Student: The binder covers a mostly helical surface, with acidic and basic side chains around a hydrophobic patch, on a bacterial uroporphyrinogen decarboxylase (URO-D) domain-containing protein.

The target sequence is: MEPFLRYTQLRGLERAMLDLVEKPDIVDYCLEQIFQLYYRITMGIFDEIGNKVLLTMVAEDLGSQETLLFSPDTIRKFLLPRMKKMMGLAHENGSWVITHSDGAIRDIIPDLIDCGMDVLNPVQWRCKGMDRKLLKQDFGNKICFHGAMDNQYTMPFGTVDQVKQEVIDNIRILGENGGYFLGPCHNLQSITPPENIVAMYETAYENGWY

The starting antibody Fv is: VH: EVQLQESGPSLVKPSQTLSLTCSVTGDSVTGNGWSWIRKFPGNKLEYMGYINRNGRTRYHPSLKSRISITRDTSKNQHYLQLSSVTTEDTATYYCANNRPYYWGEGTLVTVSA VL: DIVLTQSPATLSVTPGDSVSLSCRASQSDFIRLHWYQQKSHESPRLLIKYINQRFSGIPSRFSGSGSGTDFTLSINSVETEDFGMYFCQQSDYEPRTFGGGTKLEIK

Predicted complex (target, then binder):
């Protein structure tokens, strides 16, 4: 569920970003209409099979390499209220919530936790402010982490030994006392060596025991 | 078919803890979510809170300091505890599934000295 | 908290009449709005879920409609078994809330 992303597909990215400043009431109305469609569909799914749903993804693209894509106040005003409503629906149906947001999003993590996020994905730790140790220290008692295998360098361009070491590092850092789901930060690129994929999962299997 | 039955005291003194049991038949207490709702004199309904199938609870903010909803899988029951009751807690108490679609028969609880 | 205002508080009718019961919300953007019936000495019974979806086993004379802040339960040709209290309820916003009810009674 990504209402603002859909708005950008209808309006164009540059125009959508300007609309947030110039036409906030129109943006809010459009986001609500898009959200209502997703919310009705999700509600129907939970009414039919909700007791079988373990994880629900509630996502938006909030960050770049260096900073949030929007001010925290913009995120709180236009994005979080609808994310919170969807997360609440998931929780009422016994589902855990995983939130996918790329990039440098540390400043909004407390707000996402307050909305109901249970698992943070993908943990792009090369992005500014996304240090794995600090994230685990500050938020590890409230949320789990998913991902953290770097898809910018390590997976496509790293050696097998670099992949293995990163798996061990991620398990040691993010997996301390549990709460880590190992995986790549995004869909693996087609250039990713198969031996790096095998190394990632084999190393995780060998080292993921307590 | 799911059946729900409340049980517990009909009279509780002020400052005591109100404790009610909901017995569930036709479903597993851990396979679903369960709610408590109360109806005051004058037909006002209040949604008190729930426990979902993974054990997470959510409570009405005005009750959050006094309410506890728990369950016992071996007895297929879930429970309401409401501490520090006053006469304003006099109501008919219902257990229900967490939609709620199915309700128990209800039990009147009077808080009086 | 979301306030659901039901009107009228009491509606007196003769069996065979068709009636509409109103539920008005303090804000918009609901789809998890439900209608319940409670007869004397009985527990509430779900009639309509999600504004307009009749629950299993509910007679077709009951229907729901509405959007925005205004929602309606309609009963086509009231039967003697229909007298009692009717409540609307929303689950879109925490805390979940109920309307104050409409009493449907014989004229």
């Amino acid at each position: 569920m990504e209402p603002f992303l859909r708005y950008t597909q209808l309006r164009g990215l540059e125009r959508a970003m300007l609309d947030l400043v110039e036409k906030p009431d129109i943006v809010d109305y459009c986001l609500e209409q898009i959200f209502q469609l997703y919310y009705r569909i999700t509600m129907g799914i939970f009414d039919e099979i909700g007791n079988k749903v373990l994880l629900t993804m509630v996502a938006e693209d909030l960050g770049s390499q260096e900073t949030l894509l929007f001010s925290p106040d913009t995120i709180r005003k236009f994005l979080l209220p609808r994310m919170k409503k969807m997360m609440g629906l998931a929780h009422e149906n016994g589902s855990w919530v995983i939130t996918h947001s790329d990039g440098a999003i540390r400043d909004i993590i407390p707000d996402l936790i307050d909305c109901g996020m249970d698992v943070l994905n993908p943990v792009q730790w090369r992005c500014k402010g996304m240090d794995r140790k600090l994230l685990k220290q500050d938020f590890g008692n409230k949320i789990c982490f998913h991902g953290a295998m770097d898809n910018q360098y390590t997976m496509p361009f790293g050696t097998v030994d670099q992949v293995k070491q990163e798996v061990i590092d991620n398990i040691r850092i993010l997996g301390e006392n549990g709460g880590y789901f190992l995986g790549p930060c995004h869909n693996l690129q087609s250039i990713t060596p198969p031996e790096n994929i095998v190394a990632m999962y084999e190393t995780a299997y060998e080292n993921g025991w307590y | 078919e799911v059946q729900l039955q409340e049980s517990g005291p009909s009279l509780v003194k002020p400052s005591q803890t109100l404790s009610l049991t909901c017995s569930v038949t036709g479903d597993s207490v851990t396979g679903n979510g369960w709610s408590w709702i109360r109806k005051f004199p004058g037909n006002k309904l209040e949604y008190m809170g729930y426990i979902n199938r993974n054990g997470r609870t959510r409570y009405h903010p005005s009750l959050k300091s006094r309410i506890s909803i728990t369950r016992d899988t071996s007895k297929n029951q879930h429970y309401l505890q409401l501490s520090s009751v006053t006469t304003e807690d006099t109501a008919t108490y219902y257990c229900a599934n967490n939609r709620p679609y199915y309700w128990g028969e209800g039990t009147l609880v009077t808080v009086s000295a | 908290d979301i306030v659901l205002t039901q009107s009228p508080a009491t509606l007196s009718v003769t069996p065979g009449d068709s009636v509409s019961l109103s539920c008005r919300a303090s804000q918009s953007d609901f789809i998890r709005l439900h209608w319940y019936q409670q007869k004397s000495h009985e527990s509430p019974r779900l009639l309509i879920k999600y504004i307009n979806q009749r629950f299993s086993g509910i007679p077709s004379r009951f229907s729901g409609s509405g959007s925005g802040t205004d929602f309606t339960l309609s009963i086509n040709s009231v039967e003697t078994e229909d007298f009692g209290m009717y409540f609307c309820q929303q689950s879109d916003y925490e805390p979940r809330t109920f309307g104050g009810g409409t009493k449907l009674e014989i004229k």

How do they meet?

Tutor: VL lies along the helices at Y39, M43 and K85, VH reaches H91, G94 and W96, and both chains contact D47 and E92. Binder residues carry VH or VL and are numbered sequentially along each chain; unprefixed residues are the target's. Every structure and binding outcome here is a computed prediction, with nothing measured.

Student: What happens with VH N32D and VH R99K?

Tutor: Predicted affinity is higher, and this design becomes the reference. In CDR-H3, lysine keeps arginine's salt bridge to D47 and hydrogen bond to N93, but drops the bond to the F46 backbone. VL Y50 gains a hydrogen bond to D47, and VH R53 one to the G94 backbone. VH position 32 has no stable contact either way, and neither edit can be credited alone.

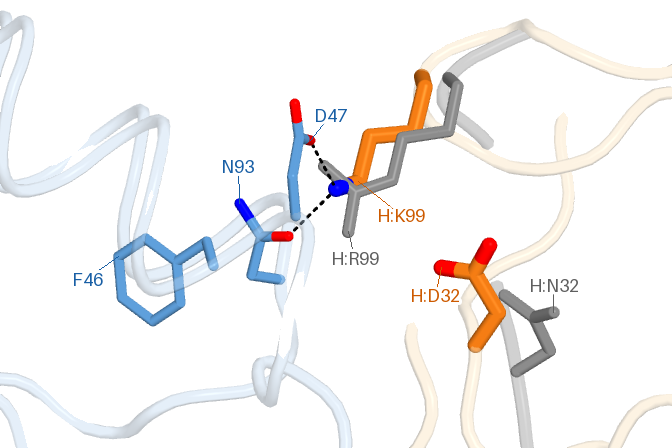
VH R99K and VH N32D with F46, D47 and N93, showing old side chains in gray, new ones in orange and target residues in blue. These views use one predicted model apiece and draw its polar contacts as dashes; the description keeps to bonds found in a majority of the models.

Student: How about VH N52Q, VH N54Y and VL D29E?

Tutor: That design is expected to be a much weaker binder. The CDR-H2 asparagines, VH N52 and VH N54, lose their hydrogen bonds to the backbone of H91 and G94, respectively. Their replacements only rest against H91 and W96, while VL E29 keeps the aspartate's contacts. Short polar side chains may fit this backbone better, though the edits are not separated.

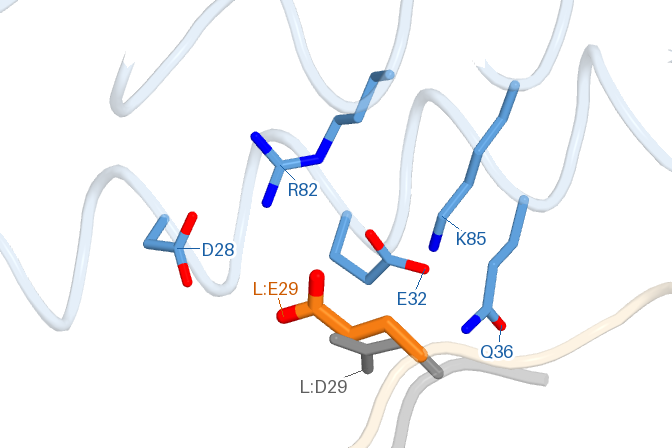
VL D29E with D28, E32, Q36, R82 and K85.

Student: And VL I31Y, in CDR-L1?

Tutor: Predicted affinity is about unchanged, so the reference stays. Isoleucine nestles against Q36, Y39, R40 and M43. Tyrosine gives up R40 and hydrogen-bonds to E32, while VH loses bonds to H91 and G94. The gains and losses may cancel.

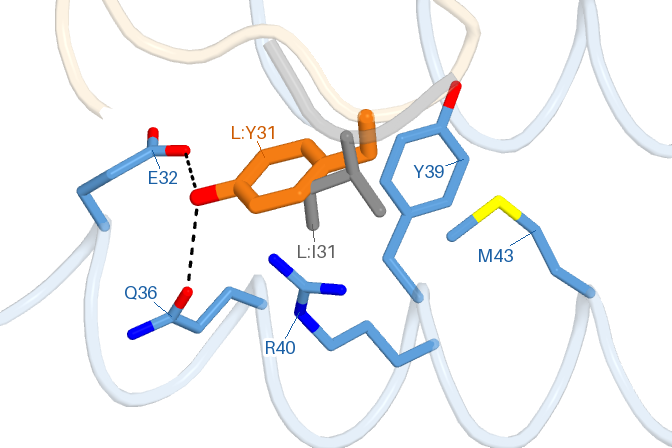
VL I31Y with E32, Q36, Y39, R40 and M43.

Student: What does VL D92Q do?

Tutor: It is predicted to impair binding severely. The CDR-L3 aspartate touches Y39 and hydrogen-bonds to it. Glutamine is longer and neutral, and either difference could matter, but the variant has no reliable modelled placement from which to tell.

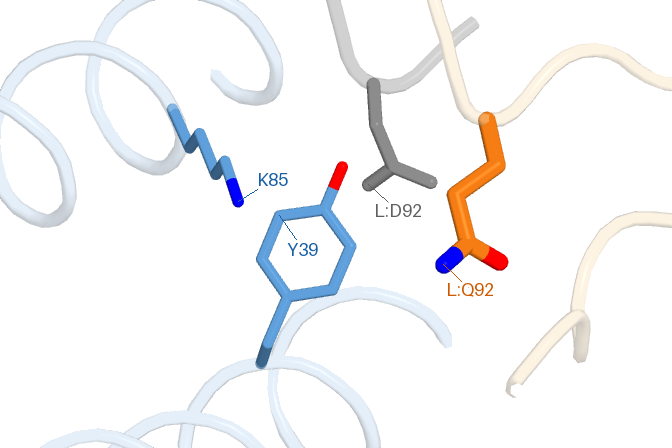
VL D92Q with Y39 and K85.

Student: What about VL D29R?

Tutor: Predicted affinity is far lower. The aspartate sits close to E32, a like charge, and its backbone hydrogen-bonds to K85. Arginine might seem a natural partner for E32, but it could also be repelled by K85. That is speculation, since the complex cannot be modelled with confidence.

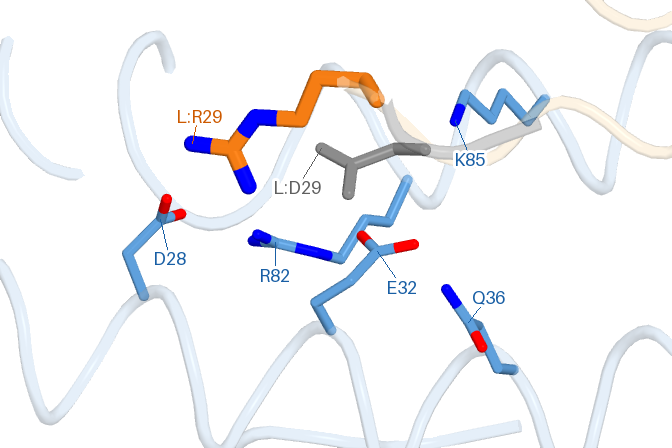
VL D29R laid onto the reference pose, with D28, E32, Q36, R82 and K85.

Student: Suppose we combine VH G31V, VH R56T and VL R96N?

Tutor: A much weaker binder is expected. VH R56 hydrogen-bonds to H91 and forms a salt bridge with D118, whereas threonine just leans on W96. VL R96 pairs with E92, which asparagine hardly reaches. VH position 31 only grazes N51 either way. The lost charge pairs are the likeliest cause, though their shares are unknown.

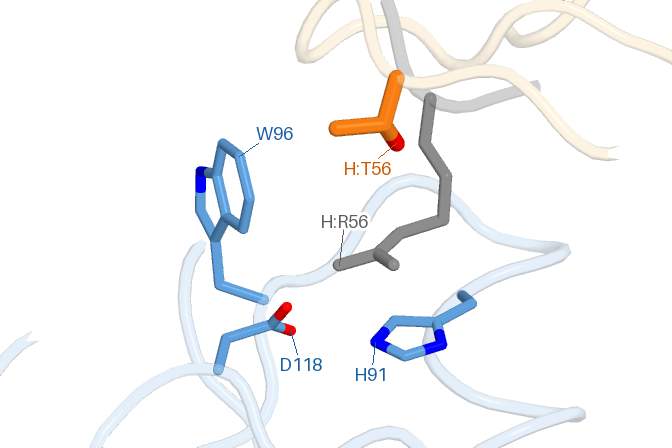
VH R56T with H91, W96 and D118.

Student: How do VH R53Q, VL I31T and VL Q53E fare?

Tutor: They are predicted to improve binding, and all are carried into the new reference. VH R53 bonds to the backbone of G50, V53, N93 and G94; glutamine keeps the N93 bond and lies against G94. VL T31 preserves isoleucine's packing and adds a hydrogen bond to Q36, which suits a patch that is partly polar. VL position 53 has no lasting contact here, before or after. The gain belongs to the set.

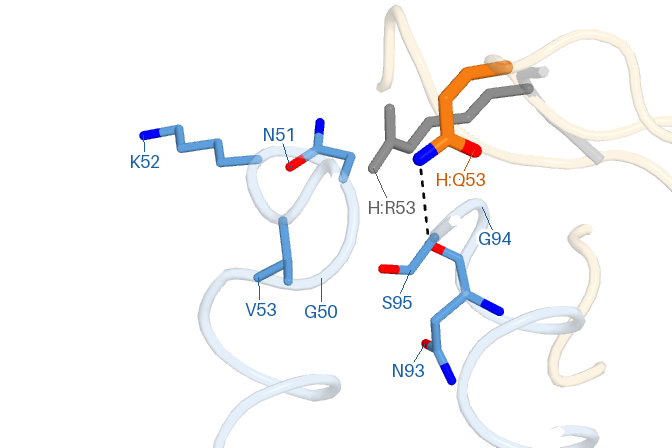
VH R53Q with the stretch from G50 to V53 and with N93, G94 and S95.

Student: What comes of VL E94D?

Tutor: Predicted affinity hardly moves, and the edit is not kept. Neither acid makes a steady contact from this CDR-L3 position, so shortening the side chain probably changes little at the interface.

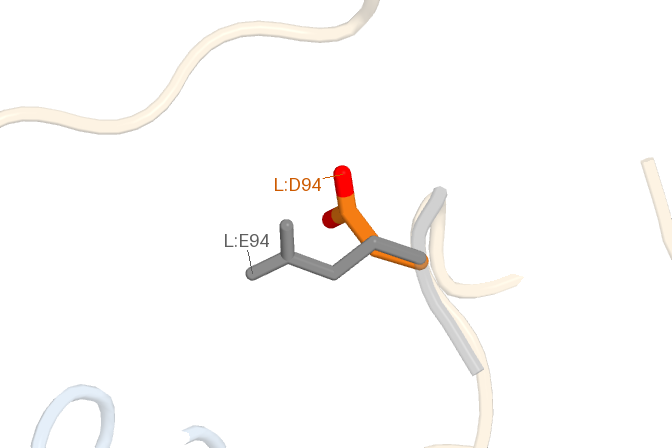
VL E94D, with no target residue near enough to be drawn.

Student: And VL T31L together with VL D92Q?

Tutor: The pair is expected to bind far more weakly. Leucine still touches Q36 and Y39, but loses threonine's hydrogen bond and its contact with R40 and M43. VL D29 also loses its backbone bond to K85. VL Q92 does hydrogen-bond to Y39 here, so a missing bond may not be what makes that edit costly alone. Leucine's own effect remains unclear.

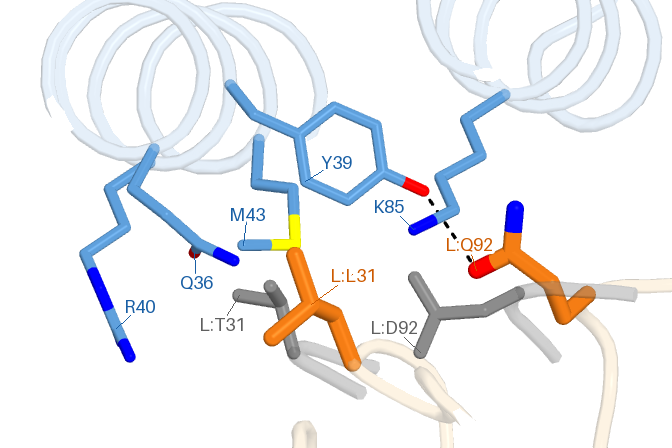
VL T31L and VL D92Q with Q36, Y39, R40, M43 and K85.

Student: What about tryptophan, as in VL D29W?

Tutor: Predicted binding is much the same, and the reference stands. Tryptophan removes the like charge beside E32, lies against Y29 and E32, hydrogen-bonds to D28 and keeps the backbone bond to K85. The contacts do not explain why this brings no gain. They do suggest that bulk alone is not arginine's problem here.

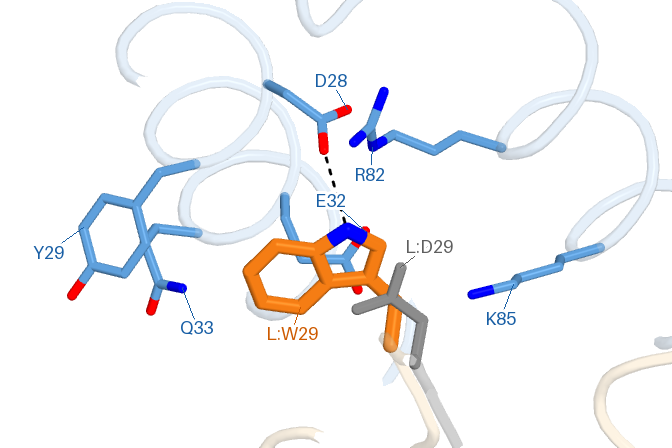
VL D29W with D28, Y29, E32, Q33, R82 and K85.

Student: What does VH G33A do in CDR-H1?

Tutor: Predicted affinity is higher, making this the reference. Glycine has no steady contact, and alanine only brushes E92. VH Q53 gains contact with N93 and a bond to the G94 backbone, while VH R58 and VH N98 lose hydrogen bonds. Alanine restricts backbone motion and may steady the loop, but the contacts alone give no clear explanation.

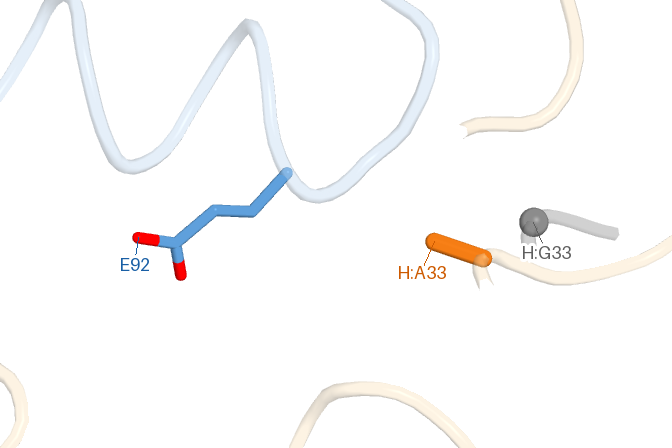
VH G33A with E92.

Student: How about VH Y50K, VL Y50E and VL Y93E?

Tutor: These are predicted to impair binding greatly. In the reference, VH Y50 rests on E92, VL Y50 touches M43 and hydrogen-bonds to D47, and VL Y93 lies along K85 and bonds to it. The variant cannot be placed reliably. Losing the rings, or putting an acid beside D47, could plausibly be responsible.

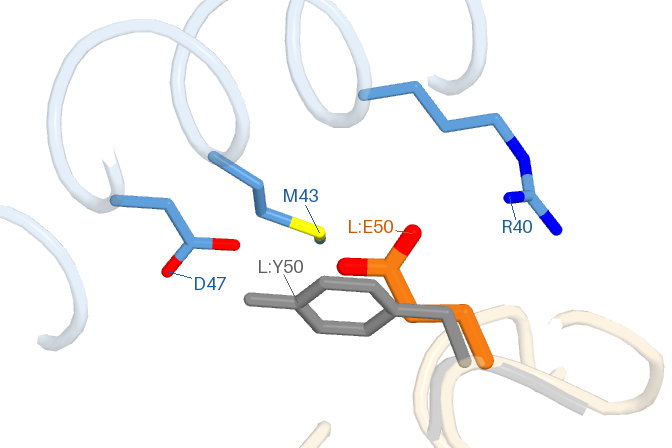
VL Y50E laid onto the reference pose, with R40, M43 and D47.

Student: And VL R32K, VL K49P and VL Y93R?

Tutor: Predicted affinity is again far lower. VL R32 bonds to Y39, lies against M43 and L89, and pairs with E92, a reach lysine may not match. Proline removes the framework salt bridge from VL K49 to D47, and VL R93 would put a positive charge by K85. With no dependable pose, these remain possibilities.

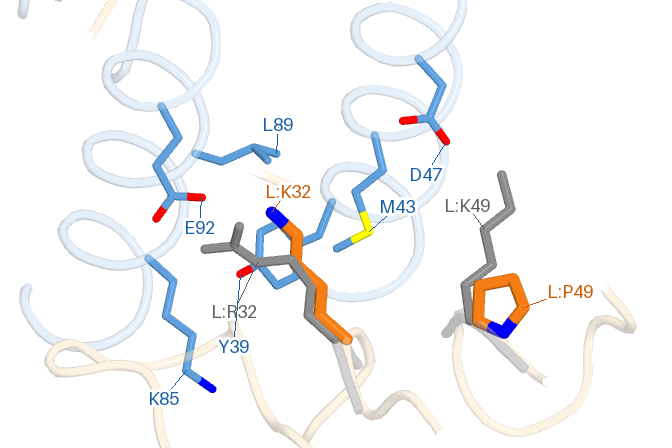
VL R32K and VL K49P laid onto the reference pose, with Y39, M43, D47, K85, L89 and E92.

Student: What follows from VH Y101F, VL D29L and VL T31K?

Tutor: The design is expected to be a much weaker binder. VH F101 lacks the hydroxyl that bonds to D47 and loses contact, while VL L29 leaves E32 and K85. VL K31 abandons threonine's patch around Y39 for a salt bridge with D47. The whole pose shifts, loosening CDR-H2 from N93 and G94, so the new charge pair seems a poor exchange.

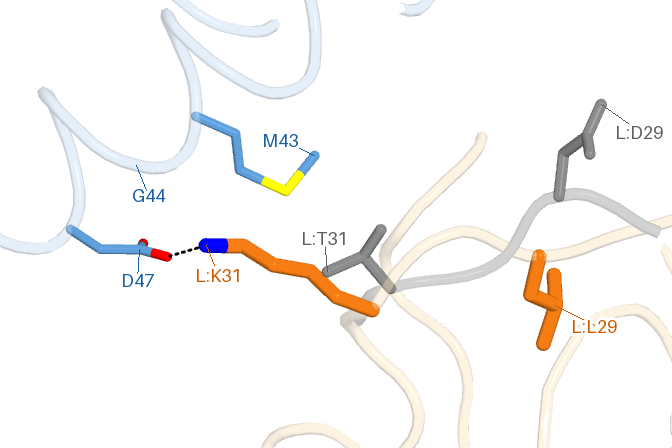
VL T31K and VL D29L with M43, G44 and D47, the old binder laid onto the new pose.

Student: What about VH A33S, VH Y50F and VL T31I?

Tutor: Predicted affinity stays roughly level, and none is kept. Serine hydrogen-bonds to the E92 backbone, and phenylalanine retains contact with E92 while adding H91. Isoleucine covers the same patch as threonine without the Q36 bond. The VH Y50 hydroxyl looks dispensable, although opposing effects could be hidden.

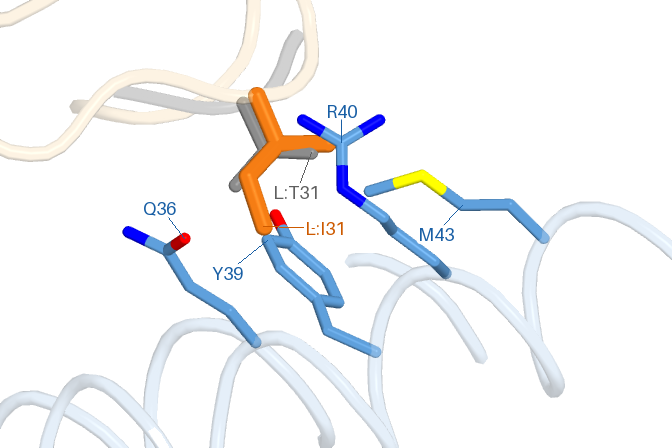
VL T31I with Q36, Y39, R40 and M43.

Student: And VH Y50R?

Tutor: It is predicted to impair binding sharply. Tyrosine lies against E92, and the arginine variant yields no trustworthy pose. E92 already pairs with VL R32 and VL R96, so another cation may crowd them. That would fit the designs with lysine and phenylalanine here, though both include other edits.

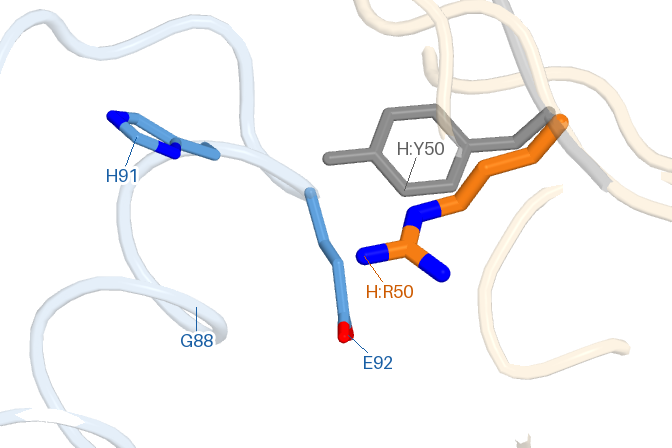
VH Y50R laid onto the reference pose, with G88, H91 and E92.

Student: Which design is best overall?

Tutor: The one carrying VH N32D, VH G33A, VH R53Q, VH R99K, VL I31T and VL Q53E. Its predicted affinity is far higher than the starting design's, and its interface is modelled confidently, with VL E53 now forming a salt bridge to R40.

Its sequence is: VH: EVQLQESGPSLVKPSQTLSLTCSVTGDSVTGDAWSWIRKFPGNKLEYMGYINQNGRTRYHPSLKSRISITRDTSKNQHYLQLSSVTTEDTATYYCANNKPYYWGEGTLVTVSA VL: DIVLTQSPATLSVTPGDSVSLSCRASQSDFTRLHWYQQKSHESPRLLIKYINERFSGIPSRFSGSGSGTDFTLSINSVETEDFGMYFCQQSDYEPRTFGGGTKLEIK

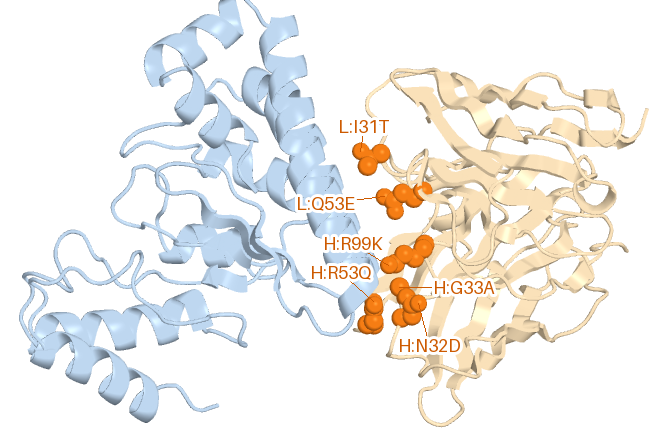
The whole final complex, with the target in pale blue, the binder in pale orange and side chains that differ from the start as orange spheres.

Student: So what does this target want from a binder?

Tutor: The predictions favor positive partners for its acids: VL R32 and VL R96 at E92, VH K99 and VL K49 at D47, and VH R56 at D118. They favor tyrosines that both pack and hydrogen-bond, with VL Y50 and VH Y101 at D47 and VL Y93 at K85. The backbone from H91 to G94 suits amides such as VH N52 and VH Q53, with alanine preferred to glycine at VH 33. Much of this rests on grouped edits.

Around Y39, the predictions favor aspartate at VL 92 and threonine at VL 31, where isoleucine and tyrosine also appear tolerated. VH 50 suits an aromatic ring. The clearest edits to avoid are VL D92Q, VL D29R and VH Y50R, each predicted to weaken binding greatly by itself. The arginine edits show that a nearby acid is not reason enough to add a positive charge.